# Minibinder interface with a Dyella acyl-CoA thioesterase

The target is an acyl-CoA thioesterase from Dyella.

Target sequence: MSASDTICVSRIFRPKPYEVDFTGFLSNTVALRWMEDMRVDMMRDAFASFGHELRENLSVIAEAHINYLRPITYTDVIVGQLSIALLSLVKWRVDFTFRFADRDVKAITAHQVGVFIDAESHRPRKIPSPLVDAIGNVPRTPTGYALQHHATIEAI

Starting binder: MSEEQKLDLLKIYLDDLKEQFEEIDNLEDVSEEEKLKKKEEAIEFMLLQYADAVEILGAYYAQAAQ

Folding the sequences together gives this model.
């Protein structure tokens, strides 16, 4: 497997006045919305041709981890980057970095782990075939699993 | 996770294992003994992945039920 086959989405964020709290810093919950926006960008831009088939599936988050490394202020310009990897037949992982545009320093790092369920019955589903084709191979060995996991964490 | 949900998940993994067995059977210049070893390794890894999948989906379903 190779990190070079991972989908990468990039987006520029400029904090809005109502996103900055009384401390002068971006509210911590705003990062969650930025991450959601980027996942939507990925589905719309990278997987647009698979929209019909993907409607039968709900993509749901089961785990999330966020590190707030540096405060973000109203005047900052932030570059968000997202990468995705498949950890198993049912598990996906996305990794985020949010960097200050003017100095290439990380303000926030995060990852989310999720699964797919049937949109109607909510029963477990494997990752849809169009996503497997676009993202890359699901690990079939312990070594492949470990490499995929490390590549996803390190790729951003 | 309900037993029904676990069986749905198991079917996902068993279907993939069937594909792996077909791929192993079609390998050229590989002895039957080596093919058997590859199949045993695939079974063992599938069981680990299934247990992991039960854990992550179980956590999600427990969260959604609250």

Every structure and outcome here is a computed prediction, with no measured affinity behind it.

## The binder's N-terminal and C-terminal ends

In round 1, with D8Q, Q49Y and Y61N in place, predicted binding falls steeply from that of the starting design. In that design, binder Asp8 forms a salt bridge with target Arg123, Gln49 sits at the fringe of the site, and Tyr61 hydrogen-bonds to the backbone of target His122 while resting on Pro124. The variant cannot be placed reliably on the target, and no single mutation can be blamed.

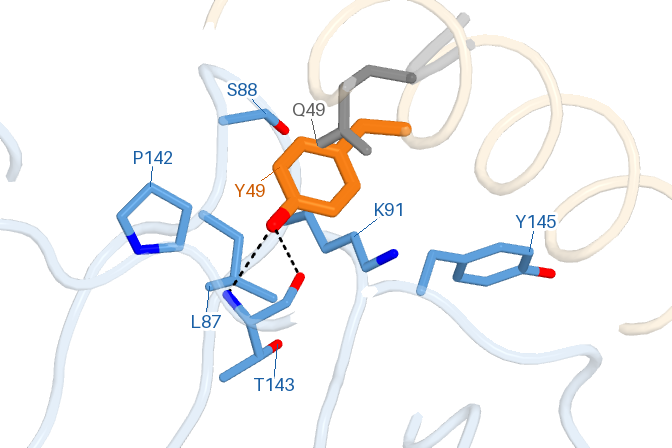
Q49Y near target Leu87, Ser88 and Tyr145, with the old side chain gray, the new one orange and target residues blue. Throughout, dashed lines are the polar contacts of just the one model drawn; the description keeps to bonds found in a majority of the models.

Under Y60H in round 2, modelled binding to the target is worse. Binder Tyr60, on the second helix, lies against target Val60 and Ile117, whereas histidine keeps only Val60. The smaller, more polar ring probably covers this hydrophobic patch less well, so the starting design remains the current lead.

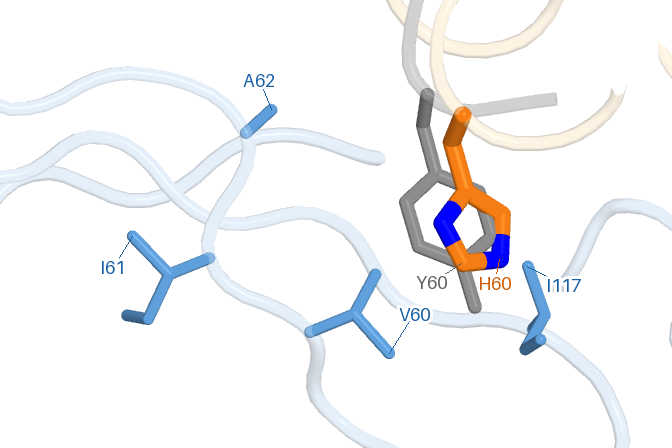
Y60H beside target Val60 and Ile117.

After E4Q in round 3, the binder is expected to hold the target about as tightly as the current lead does. Binder Glu4, early in the first helix, lies along target Arg123 and pairs with its charge, while neutral glutamine only grazes it. This salt bridge seems dispensable, though the mutation is not kept.

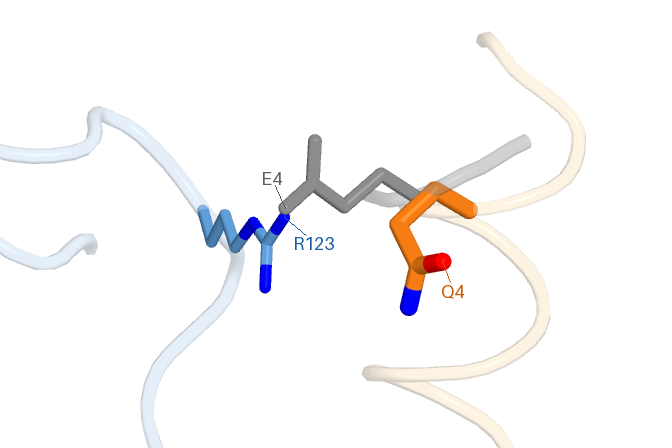
E4Q next to target Arg123.

With E4D in round 4, predicted binding is again about the same as for the current lead. Aspartate keeps the charge but is shorter and hardly reaches target Arg123, further suggesting that this contact contributes little. Binder Glu4 stays.

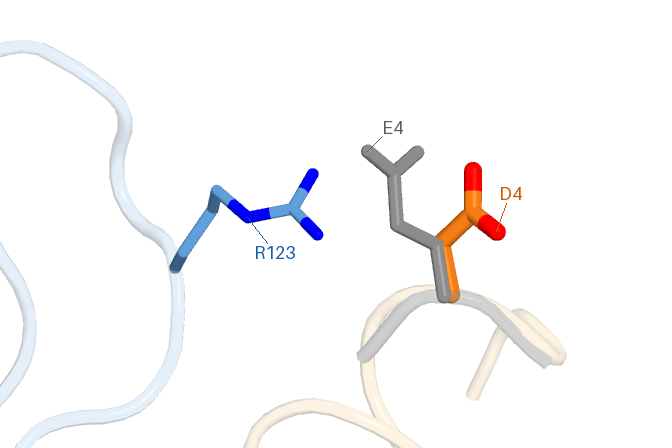
E4D next to target Arg123.

If the binder takes L9I and Q63Y in round 5, it is predicted to bind much more strongly. Binder Leu9 only brushes target Val90, but Ile9 settles against target Pro124, as does binder Asp8. Binder Tyr63 makes no lasting contact, where glutamine skims target Ile61 and Ala62. Better packing around the proline is a plausible cause, although neither mutation is tested alone. Both enter the current lead.

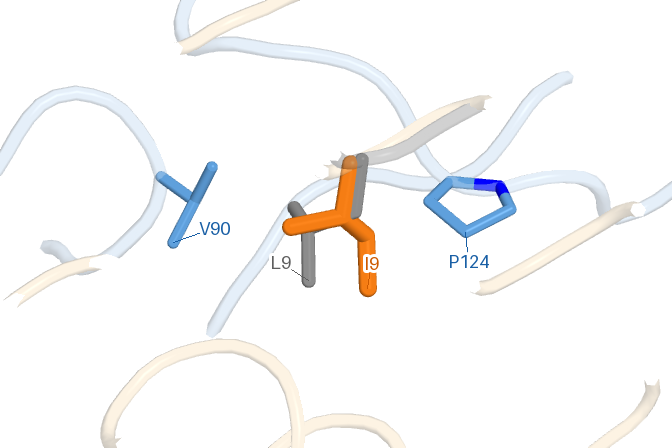
L9I near target Val90 and Pro124.

## The Leu89 and Arg140 loops

After I12Y and F45Q in round 6, predicted affinity is lower. Binder Ile12 spans target Leu89, Val90, Arg125 and Lys126, while tyrosine loses the leucine and valine. Binder Phe45 covers target Pro139 through Pro142 and Tyr145, while glutamine retains only Thr141. Binder Gln49 gains hydrogen bonds to that loop's backbone, but these apparently cannot replace the lost nonpolar packing. The pair is dropped.

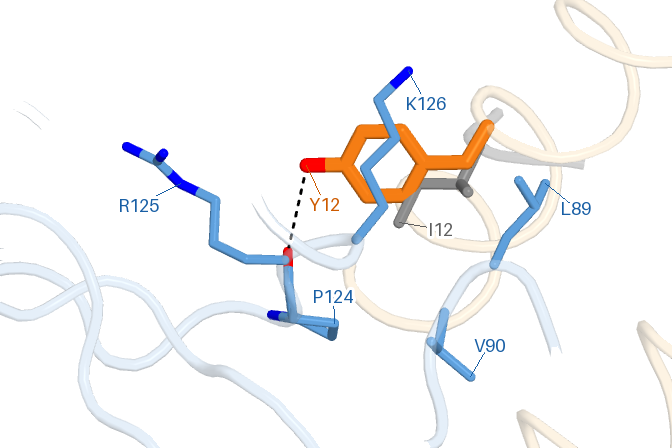
I12Y among target Leu89, Val90, Arg125 and Lys126.

With I12V, Q20E and Y61R in round 7, computed binding falls sharply. The mutations shorten binder Ile12, add a negative charge where Gln20 meets target Arg140, and remove the Tyr61 ring from target His122 and Pro124. No dependable complex emerges, so contacts cannot apportion the loss, and none of them is retained.

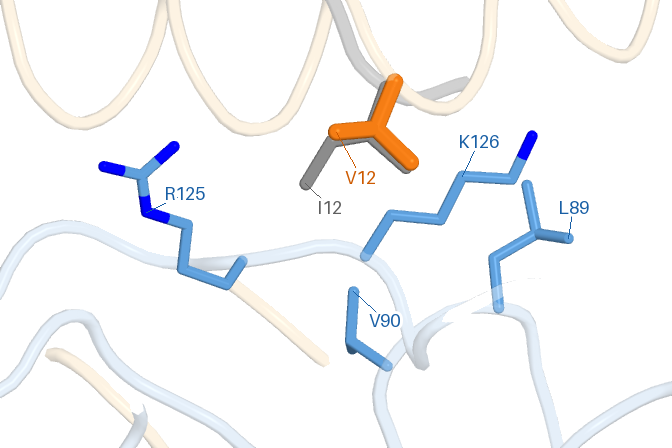
I12V near target Leu89, Val90, Arg125 and Lys126.

Under Q5Y and Y13V in round 8, predicted binding is worse. Binder residue 5 touches target Pro124 as either glutamine or tyrosine. Binder Tyr13 hydrogen-bonds to target Ser88 and covers Leu89 and Val90, whereas valine has no hydroxyl and scarcely reaches Leu89. That makes Y13V the likelier cause, though it is not isolated. The current lead stands.

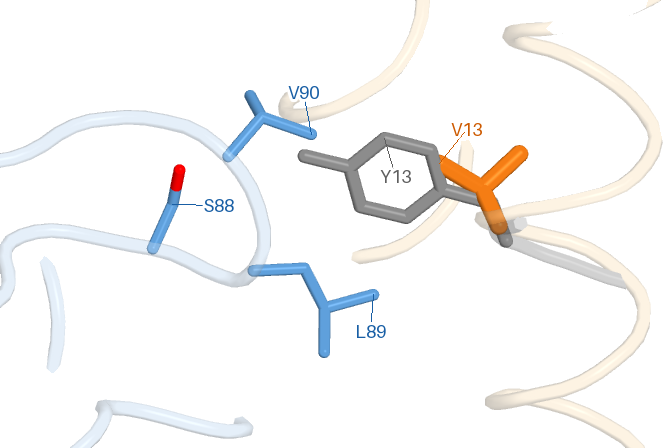
Y13V beside target Ser88, Leu89 and Val90.

After Q20R, F45Q and D52E in round 9, the modelled binder holds the target more loosely than the current lead does. Binder Arg20 puts a positive charge beside target Arg140, and Gln45 gives up the ring's packing along that loop. Binder Glu52 preserves aspartate's salt bridge to target Lys91 but loses its hydrogen bond to Tyr145. Any of these could contribute, and all are discarded.

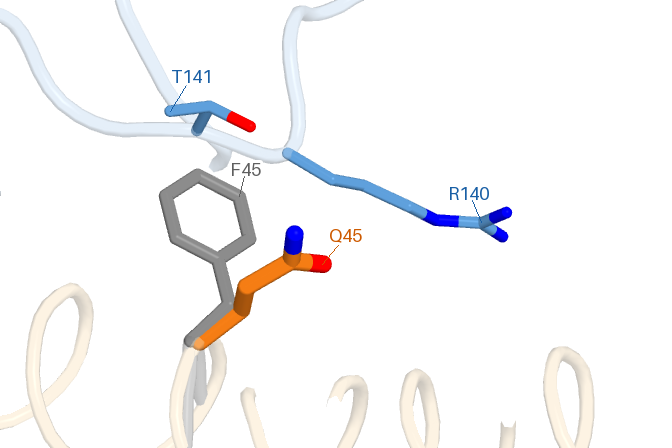
F45Q near target Arg140 and Thr141, with the old binder laid onto the new pose.

## Around target His122, Arg123 and Ser88

With Y61R alone in round 10, predicted binding is far weaker than for the current lead. Binder Tyr61 fits against target His122 and Pro124 and bonds to the histidine's backbone, while arginine finds no stable partner. A rigid ring with a hydroxyl seems to suit this loop much better than a flexible, charged chain. Tyr61 stays, and its loss may be enough to explain round 7.

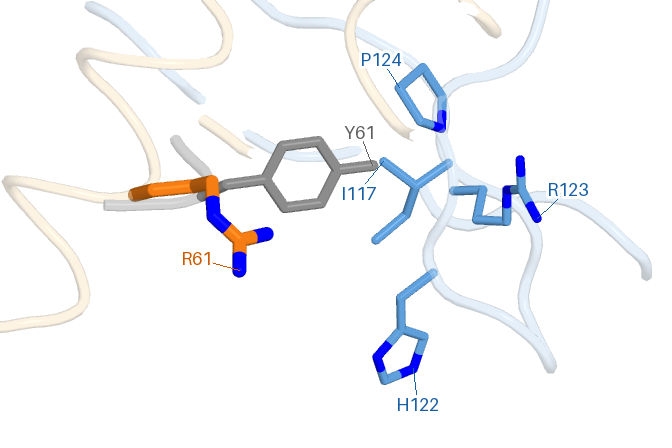
Y61R near target His122, Arg123 and Pro124.

If Y13R is introduced in round 11, the binder is expected to bind much less strongly. The complex is too uncertain to show what arginine does. Binder Tyr13, which is retained, presumably matches this site by offering a ring to target Leu89 and Val90 and a hydrogen bond to Ser88.

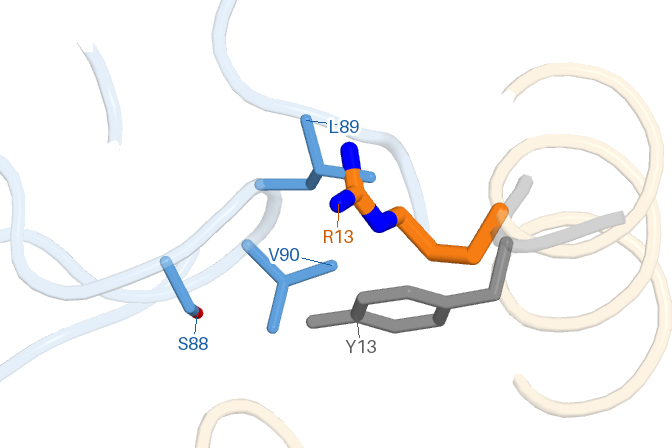
Y13R near target Ser88, Leu89 and Val90, with the variant laid onto the earlier design's pose.

After E4D and D8T in round 12, computed affinity is lower. Binder Asp4 pairs with target Arg123 this time, while Thr8 keeps aspartate's contact with target Pro124 but loses its salt bridge to Arg123. Since E4D makes little difference on the starting design, the charge at position 8 probably matters more. Neither mutation is kept.

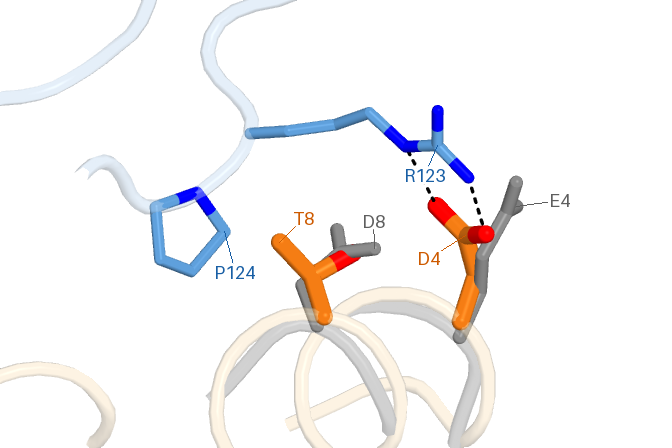
D8T and E4D beside target Arg123 and Pro124.

## The second helix against the target's strands

With D52N and L57F in round 13, predicted binding stays roughly level. Binder Asn52 trades the salt bridge with target Lys91 for a hydrogen bond and loses the bond to Tyr145. Binder Phe57 adds target Val90 and Ile117 to leucine's contacts with Val115 and Pro124. A loss and a gain may be cancelling, and the current lead is unchanged.

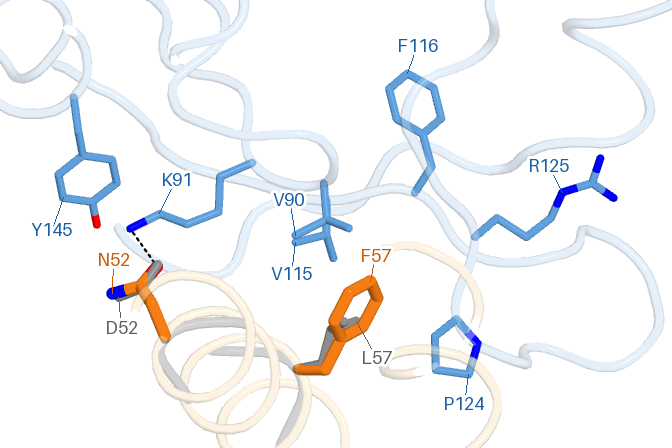
L57F and D52N near target Val90, Lys91, Val115, Pro124 and Tyr145.

Under L57F alone in round 14, modelled binding is better, and this variant becomes the current lead. The ring again reaches target Val90, Val115, Ile117 and Pro124, probably filling the hydrophobic surface more completely than leucine. Comparison with round 13 indicates that D52N offsets this benefit, favoring aspartate at binder position 52.

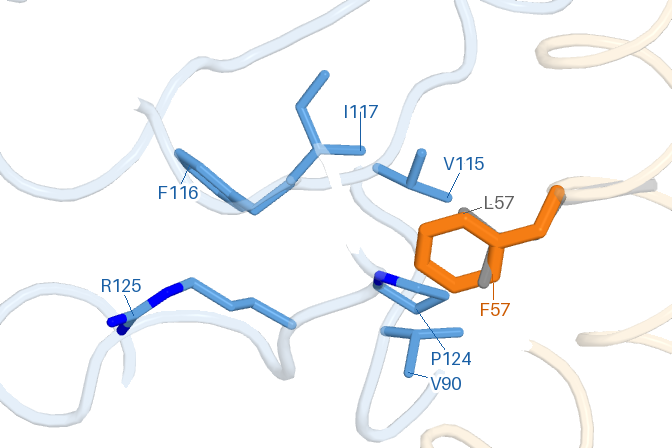
L57F among target Val90, Val115, Ile117 and Pro124.

After E28K, A59K and Y63Q in round 15, the binder is predicted to hold the target more tightly than the current lead does. Binder Lys59 forms a salt bridge with target Glu63, which alanine does not reach. Restored binder Gln63 hydrogen-bonds to the backbone of target Ile61, while loop residue 28 stays clear of the interface. The new polar contacts plausibly explain the gain, which comes despite binder Glu19 and Gln20 leaving target Arg140. All three mutations carry forward, with no individual credit established.

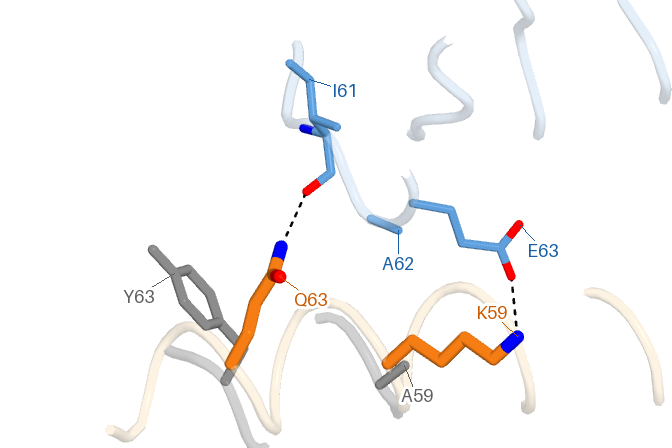
A59K and Y63Q beside target Ile61, Ala62 and Glu63.

With F45P, F57V and K59L in round 16, expected binding is far weaker than for the current lead. Binder Pro45 loses nearly all of the ring's contacts and may strain the helix. Binder Val57 no longer reaches target Val90, and Leu59 cannot pair with target Glu63. The losses probably compound, and the set is dropped.

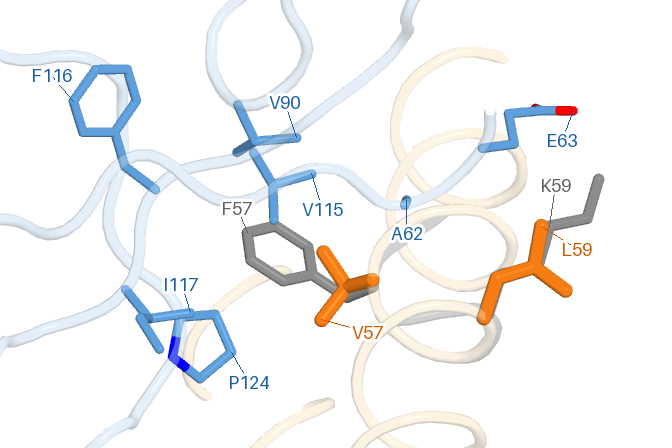
F57V and K59L near target Glu63, Val90, Val115 and Pro124.

If the binder carries F45Y, I56M and Y60F in round 17, it is predicted to bind less strongly. Binder Met56 keeps isoleucine's partners on the target's strands, and Phe60 keeps target Val60 and Ile117 but loses Ala62. Binder Tyr45 stays on the Arg140 loop, yet it loses target Tyr145, as do binder Leu48, Gln49 and Asp52. That separation may account for the decline, though its cause is unresolved. The current lead stands.

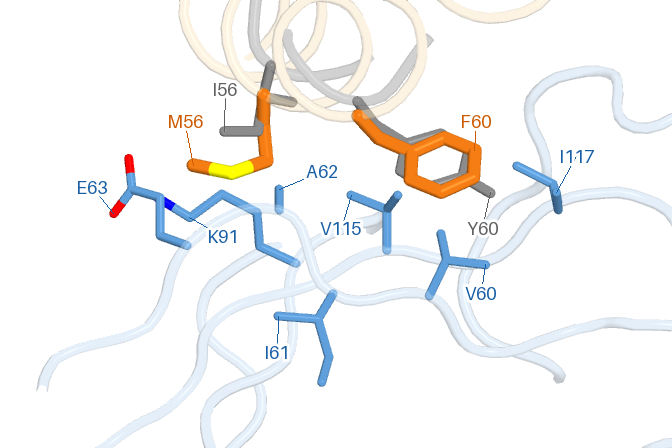
I56M and Y60F near target Val60, Ala62, Lys91, Val115 and Ile117.

After Q5W, F45I and Y61L in round 18, predicted affinity is lower. Binder Trp5 meets only target Pro124, just as glutamine does. Binder Ile45 merely skims target Arg140 and Pro142, and Leu61 loses tyrosine's packing and hydrogen bond. Hydrophobicity alone seems a poor substitute for these rings, and the mutations are not kept.

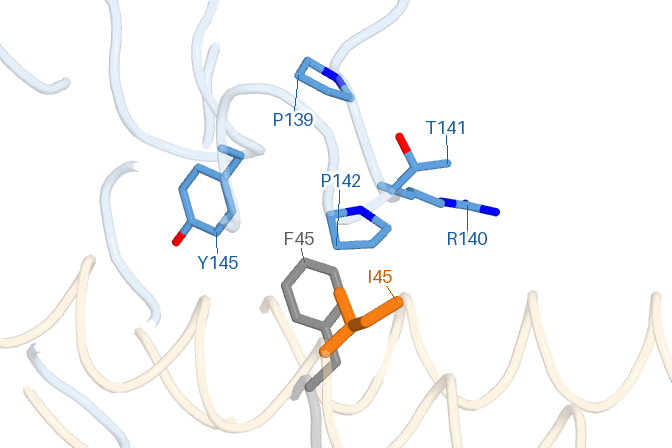
F45I near target Arg140, Thr141, Pro142 and Tyr145.

## The complete interface

The best design comes from round 15. It differs from the start by L9I, E28K, L57F and A59K, and is predicted to bind far better, with a confidently modelled interface.

Final binder: MSEEQKLDILKIYLDDLKEQFEEIDNLKDVSEEEKLKKKEEAIEFMLLQYADAVEIFGKYYAQAAQ

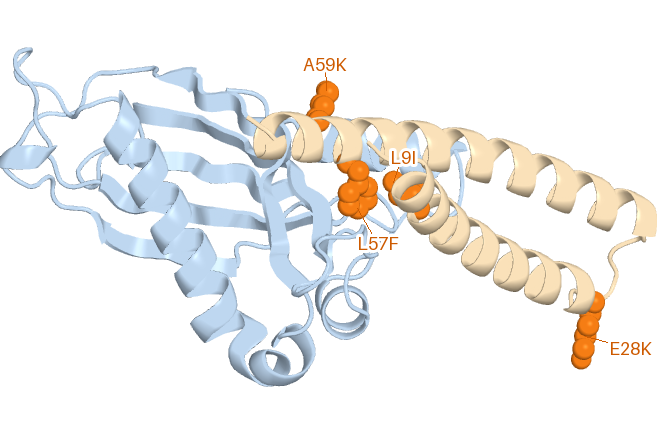
The final complex, with the target pale blue, the binder pale orange and side chains that differ from the start as orange spheres.

The predictions favor aromatic side chains on the binder: Tyr13 against target Leu89 and Val90, Phe57 over Val90, Val115 and Pro124, Tyr60 on Val60 and Ile117, and Tyr61 at His122 and Pro124. Binder Phe45 on the Arg140 loop and Tyr145 also appears important, though it is only ever changed alongside other residues. Binder isoleucines at 9, 12 and 56 complete the packing, with similarly indirect support.

Around this core, the models favor binder Asp8 opposite target Arg123 and Asp52 between Lys91 and Tyr145. More tentatively, they favor binder Lys59 opposite target Glu63 and Gln63 at the backbone of Ile61. Binder position 4 tolerates glutamine or aspartate. The predictions argue most clearly against arginine at binder positions 13 and 61, histidine at 60 and asparagine at 52, and more broadly against replacing the interface rings with smaller side chains.